Engineer: How does a small helical binder grip a surface made largely of loops, where prolines and aromatic rings lie among polar groups that need partners once water is displaced? Our target is the Activator of Hsp90 ATPase homologue 1/2-like C-terminal domain-containing protein from Actinomadura.

Target sequence: MTDASFRPGAALSRDPGTERPVLRLDHRYPRPAERIWRALTDGAELSRWTPWEVAVDPVPGGAIRLAFAGGAPEAGTVTAAEQPRLLEFHWPGIPGSPYDENLRWTVSPDAGGSVLVLDVTLQDLAHAPQSAAGYHLSLAHLDDLLAGRPVRRAQIPPADPRFQPLVDHYTAVLPGEV

Starting minibinder, 70 residues: MKLSEDEKKRKEKAEELKEELEEMIEEAKKNGDYDLEDIEYLLYRYWQLMDVKKDKEDLKKLAEEVEELR

Folding the sequences together gives this model.
């Protein structure tokens, strides 16, 4: 197994409104909610802990844009934003991809820190381990950023040698049905 | 079925990307003159379109080959 020091909570459920599977990852960071909000919404911060160059306009209807490796920016839409506690956006994925996902980030103060919850509404439950592994890696980089530790440039998930062991891990621990 | 036809198109595109990626990796090994970012972008696109159950080992092998070019 790869990184035993970073272990977010992980769970699967079903959204009763859409019947789509929802992957939840959560982790408590010893930082105030406003600091986490900046990490989620400031493009310079986002480009440190994610593999993409990211720009986000954190208001309902605002754009979120992600670009990788000289490719054309891919675009999503912010559907909710309530600083510092809620950011939600829809990401349609690349054409033909089953990774049309909704991401809902919530930040809740907790005993001198904050709990960050990521809810990912998936197209297909079969994709949950791959998505969990990718978001796990991003959240681990976020943990380094928030702790003031060195942050290495994040790679796309399959290029990270930790990715496949994490896919195996989440395949074993997430349920096959919801 | 509409979903089944979309799955067929996705699988065809994933196979095209895999073949292109394999060709670029082989040329990179032979010539040594390549753009790693272009190869990584193909790996990303393949990952996005592949069959997560059937193609897992192919992804792993391709990712290892890309890492060897680094």
């Amino acid at each position: 197994m790869t990184d035993a020091s970073f272990r977010p909570g992980a769970a699967l459920s079903r959204d009763p409104g859409t019947e789509r599977p929802v992957l939840r990852l959560d982790h408590r960071y010893p930082r105030p909610a406003e600091r986490i909000w900046r990490a989620l919404t400031d493009g310079a911060e986002l480009s440190r802990w994610t593999p993409w160059e990211v720009a986000v306009d954190p208001v309902p209807g605002g754009a979120i844009r992600l670009a990788f490796a000289g490719g054309a920016p891919e675009a999503g839409t912010v559907t909710a934003a309530e600083q510092p506690r809620l950011l939600e956006f829809h990401w349609p994925g690349i054409p033909g991809s089953p990774y049309d996902e909704n991401l809902r980030w919530t930040v809740s103060p907790d005993a001198g820190g904050s709990v960050l919850v990521l809810d990912v509404t998936l197209q297909d439950l079969a994709h949950a381990p791959q998505s969990a592994a990718g978001y796990h890696l991003s959240l681990a980089h976020l943990d380094d950023l928030l702790a003031g530790r060195p942050v290495r440039r994040a790679q796309i998930p399959p290029a990270d040698p930790r990715f496949q062991p994490l896919v195996d891990h989440y395949t074993a621990v997430l349920p096959g049905e919801v | 079925m509409k979903l089944s036809e979309d799955e067929k198109k996705r699988k065809e595109k994933a196979e095209e990307l895999k073949e292109e990626l394999e060709e670029m990796i082989e040329e990179a090994k032979k010539n040594g003159d390549y753009d790693l970012e272009d190869i990584e972008y193909l790996l990303y696109r393949y990952w996005q379109l592949m069959d997560v159950k059937k193609d897992k080992e192919d992804l792993k092998k391709l990712a290892e080959e890309v890492e060897e070019l680094r």

Analyst: Every structure and effect here is predicted, and nothing rests on measurement. The binder initially meets the target mainly through helix 2. Each candidate is compared with the template, the best design so far, and mutations always refer to the binder.

Engineer: Which binds more tightly, Y41->T/W47->I/Q48->T or the starting template?

Analyst: The template, by a wide predicted margin. Binder W47 lies against target P157, P158 and F163, and binder Q48 hydrogen-bonds to target S97. Shorter side chains may not reach them, but the candidate cannot be placed reliably, and no single mutation can be blamed.

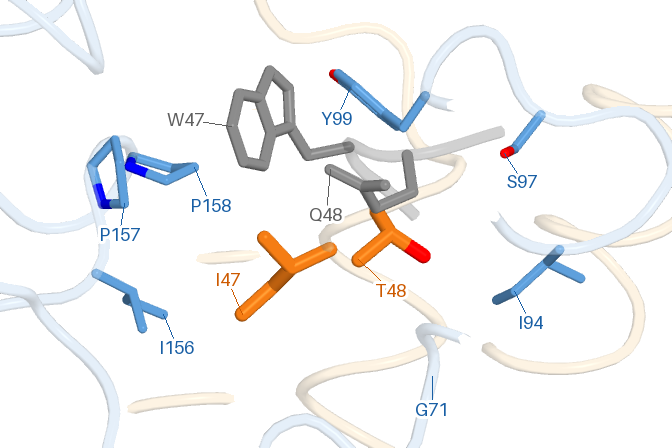
W47->I/Q48->T near target I94, S97 and P158, with old side chains gray, new ones orange and target residues blue. Only one of the repeated predictions is pictured each time, with dashes for its possible hydrogen bonds; the description keeps to bonds found in a majority of the models.

Engineer: Tighter or looser after L49->I/V52->R/A63->P?

Analyst: Far looser in the prediction, with no dependable bound arrangement. Binder L49 normally touches target I94, and V52 sits against target A126, H127 and Q130. Arginine might crowd that patch, or proline might disrupt helix 3.

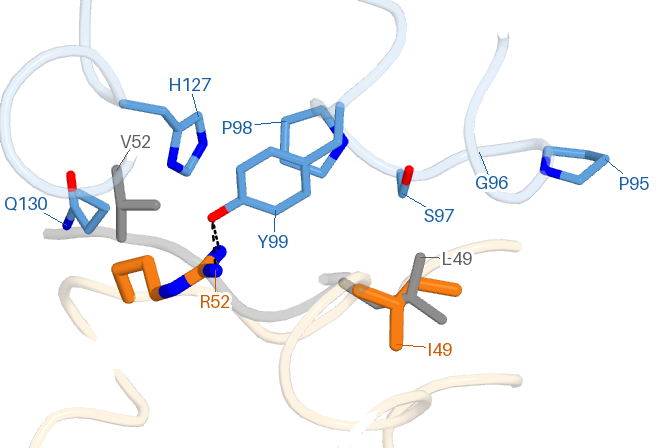
L49->I/V52->R near target G96, S97, H127 and Q130.

Engineer: Is E37->D/K61->E/E67->I likely to hurt the interaction?

Analyst: No, it is expected to help, and this becomes the template. In helix 2, D37 adds a salt bridge to target R153. In helix 3, I67 rests on target A159 and P161, a nonpolar patch that glutamate only grazes. Either could contribute, while binder position 61 makes no lasting contact.

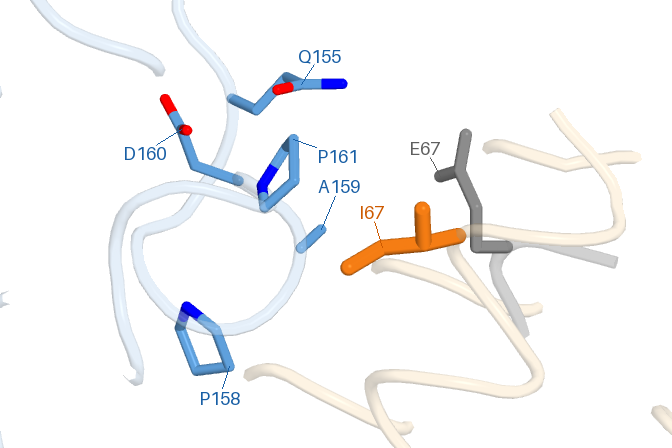
E67->I near target A159 and P161.

Engineer: How does R10->H/D37->R change binding?

Analyst: It leaves predicted binding about as is, so the template stays. In helix 1, H10 loses arginine's hydrogen bond to the target G96 backbone. Binder R37 gains contact with target F68 but faces a like charge at target R153. The contacts don't explain why this costs so little.

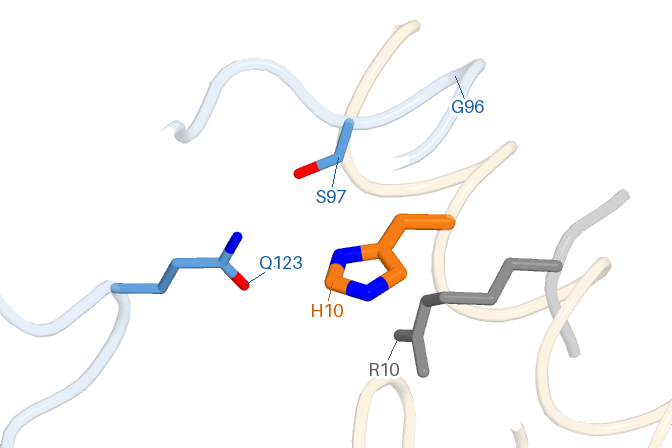
R10->H near target G96 and S97.

Engineer: How does Y41->V/L59->Y compare with the template in affinity?

Analyst: Its computed affinity falls far short. Binder position 41 still touches target F68, and 59, in helix 3, still touches target P158. However, binder E40, L43 and Y44 lose contacts with target F68, I156 and E74, respectively. The altered side-chain sizes may unseat helix 2.

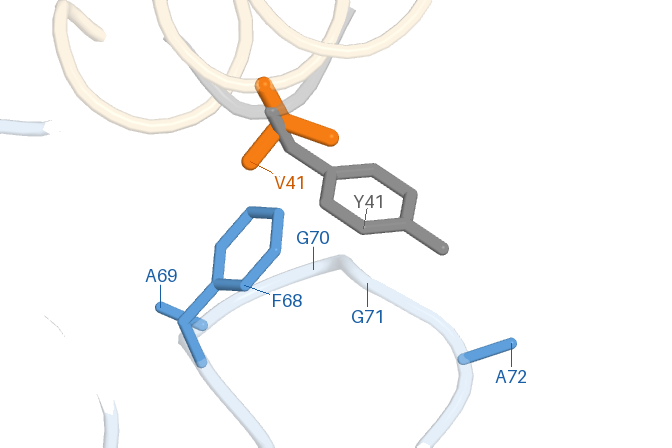
Y41->V near target F68, G70 and G71.

Engineer: Judge E40->D/L49->V/R70->E: does binding drop?

Analyst: Yes, modelled binding drops sharply, though the contacts offer little explanation. Binder D40 keeps target F68, V49 meets target I94 more fully, and terminal E70 hydrogen-bonds to target Q155, which arginine merely leans on.

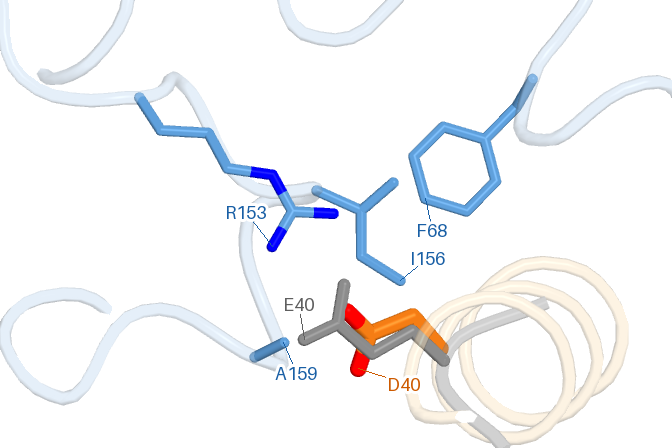
E40->D near target F68, R153 and I156.

Engineer: Which binds more tightly, R70->Q or the template?

Analyst: The candidate is predicted to, and it becomes the template. At the binder's C-terminus, simple packing gives way to hydrogen bonds with target Q155 and the A159 backbone. Glutamine's neutral amide both donates and accepts, and that backbone bond, seen with neither arginine nor glutamate, plausibly explains the gain.

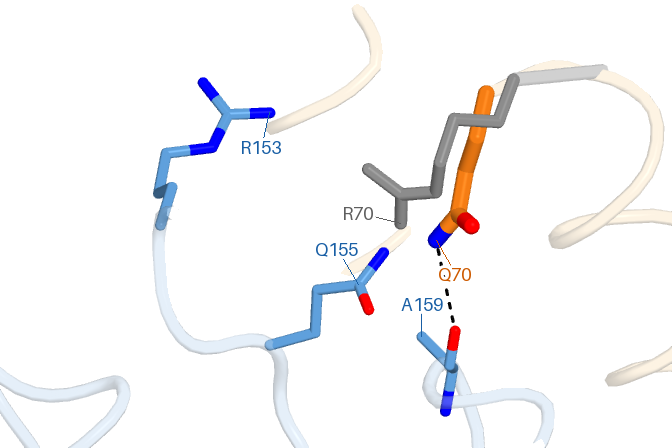
R70->Q near target Q155 and A159.

Engineer: Tighter or looser with R10->M/E40->V/K60->L?

Analyst: Much looser, as computed, and its position on the target is uncertain. In the template, R10 bonds to target G96, E40 touches target F68 and A159, and K60 meets target Q164. All three become nonpolar, which may suit these surroundings poorly, but their effects cannot be separated.

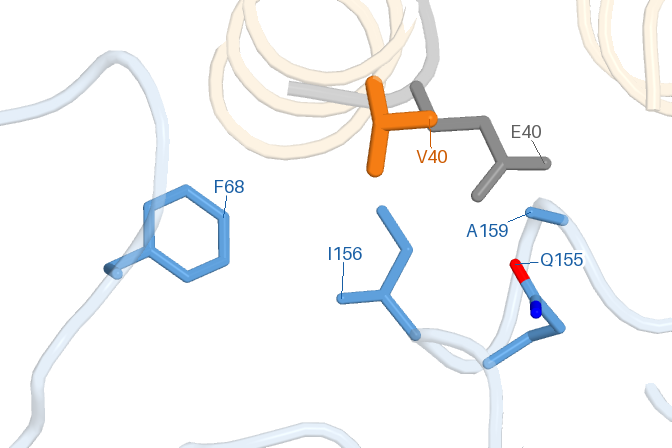
E40->V near target F68, I156 and A159.

Engineer: Would E5->K/D6->E/V52->P harm binding?

Analyst: No, predicted binding stays about the same, and the template is kept. Positions 5 and 6, in helix 1, make no persistent contact before or after. In the binder's loop, P52 retains valine's contacts with target A126 and H127 but lets go of Q130.

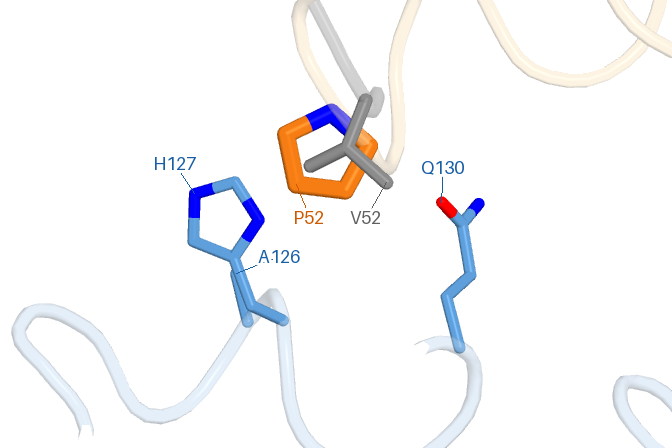
V52->P near target A126, H127 and Q130.

Engineer: Briefly, what does V52->P/A63->S do?

Analyst: It boosts predicted binding, and both mutations enter the template. Binder P52 again touches target A126 and H127. In helix 3, S63 keeps alanine's packing against target P158 and adds a hydrogen bond to its backbone. Since the previous proline candidate shows no gain, that small hydroxyl is a plausible contributor, though it is not isolated.

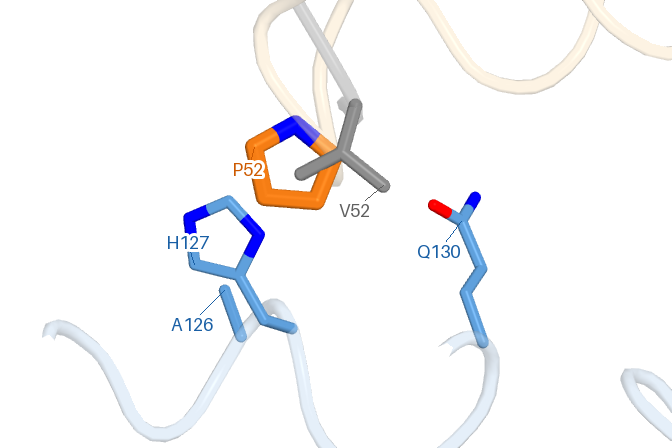
V52->P beside target A126, H127 and Q130.

Engineer: How does the affinity of S63->A/I67->R compare?

Analyst: It is predicted to fall short of the template. Binder A63 cannot make the side-chain bond to target P158, and R67 keeps target P161 but loses A159. Both losses could loosen helix 3 from this proline-rich stretch.

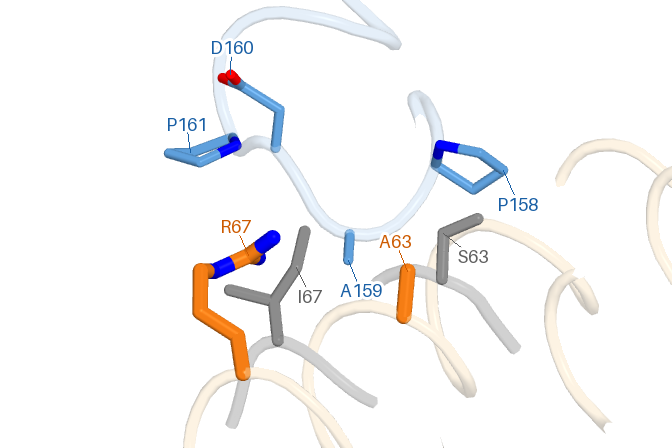
S63->A/I67->R near target P158, A159 and P161.

Engineer: Does binding drop with L36->I/P52->V?

Analyst: Yes, in the prediction it does. Position 36, in helix 2, has no steady target partner either way. Binder V52 regains target Q130, yet D37 and E40 lose their salt bridges to target R153. A more flexible loop or a beta-branched residue in the helix might shift the binder.

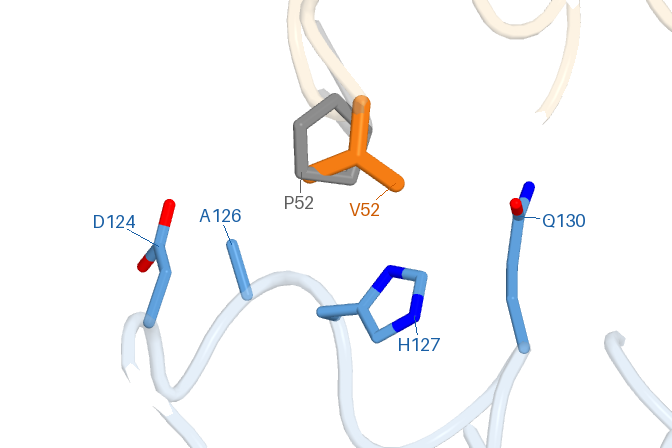
P52->V near target A126, H127 and Q130.

Engineer: Which holds the target more tightly, R10->Q or the template?

Analyst: Neither; they look equivalent as modelled, so R10 stays. Glutamine preserves the packing against target P98 and Y99 without the hydrogen bond to Y99, suggesting that neither this bond nor the positive charge matters much.

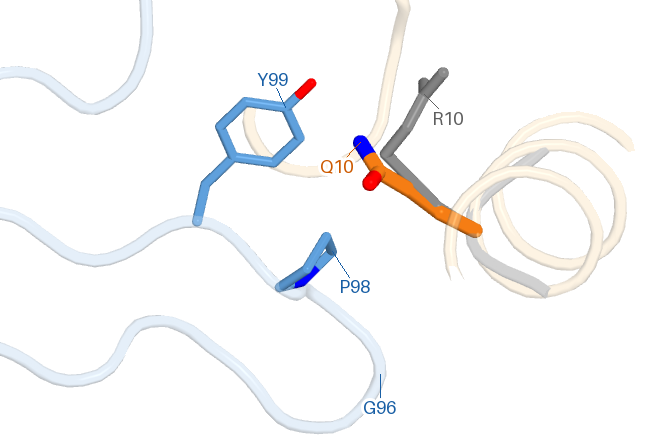
R10->Q near target P98 and Y99.

Engineer: Tighter or looser after S4->T/W47->S?

Analyst: Looser, by prediction. Binder position 4 has no stable contact. Binder S47 bonds to target Q130 through its own backbone and still touches P158, but the indole's coverage of target P157 and F163 disappears. Losing that broad ring surface is the likelier cause.

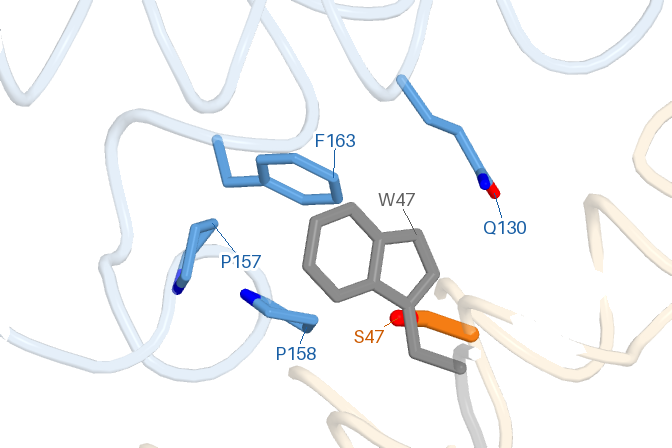
W47->S near target Q130, P157, P158 and F163.

Engineer: Is Y44->H/Q70->E likely to hurt?

Analyst: Yes, it is expected to weaken binding. In helix 2, the smaller, more polar H44 keeps target W52 and I156 but loses I94. Binder E70 still bonds to target Q155 but not the A159 backbone, perhaps because a carboxylate cannot donate a hydrogen bond. Either loss could matter.

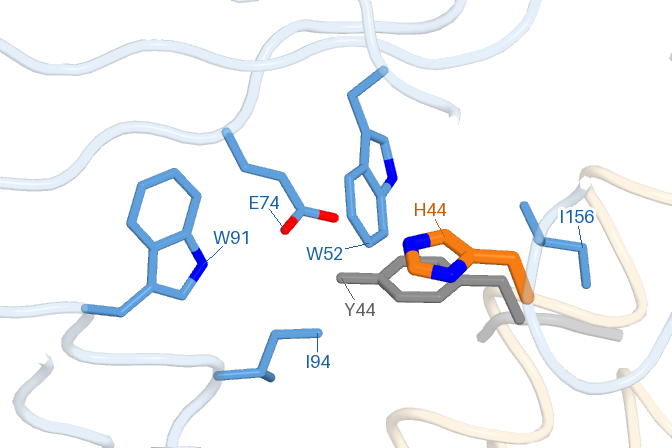
Y44->H near target W52, I94 and I156.

Engineer: Which design is best overall?

Analyst: The template carrying E37->D/V52->P/K61->E/A63->S/E67->I/R70->Q. It has a confidently modelled interface and is predicted to bind far better than the start.

Final sequence: MKLSEDEKKRKEKAEELKEELEEMIEEAKKNGDYDLDDIEYLLYRYWQLMDPKKDKEDLKELSEEVIELQ

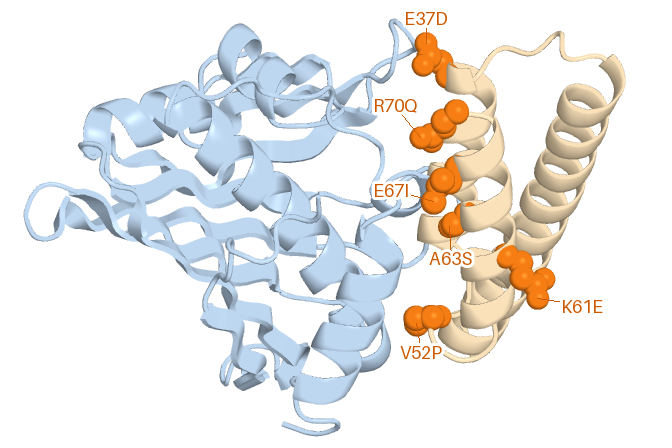
The whole final complex, with the target pale blue, the binder pale orange and side chains that differ from the start as orange spheres.

Engineer: What does this target want from a binder?

Analyst: The predictions favor an aromatic face on helix 2: Y41 against target F68, Y44 against target W52, I94 and I156, and W47 across target P157, P158 and F163. Beside it, acidic D37 and E40 pair with target R153, and loop residue P52 meets target A126 and H127.

Along target Q155 to P161, they favor a small hydroxyl at binder position 63, a nonpolar side chain at 67 and an amide at 70. Only the amide's benefit is isolated; the other preferences are inferred from contacts and combined mutations.

Binder position 10 tolerates glutamine. The predictions discourage combinations that shrink the aromatics, replace E40, put glutamate at 70 or introduce proline into helix 3.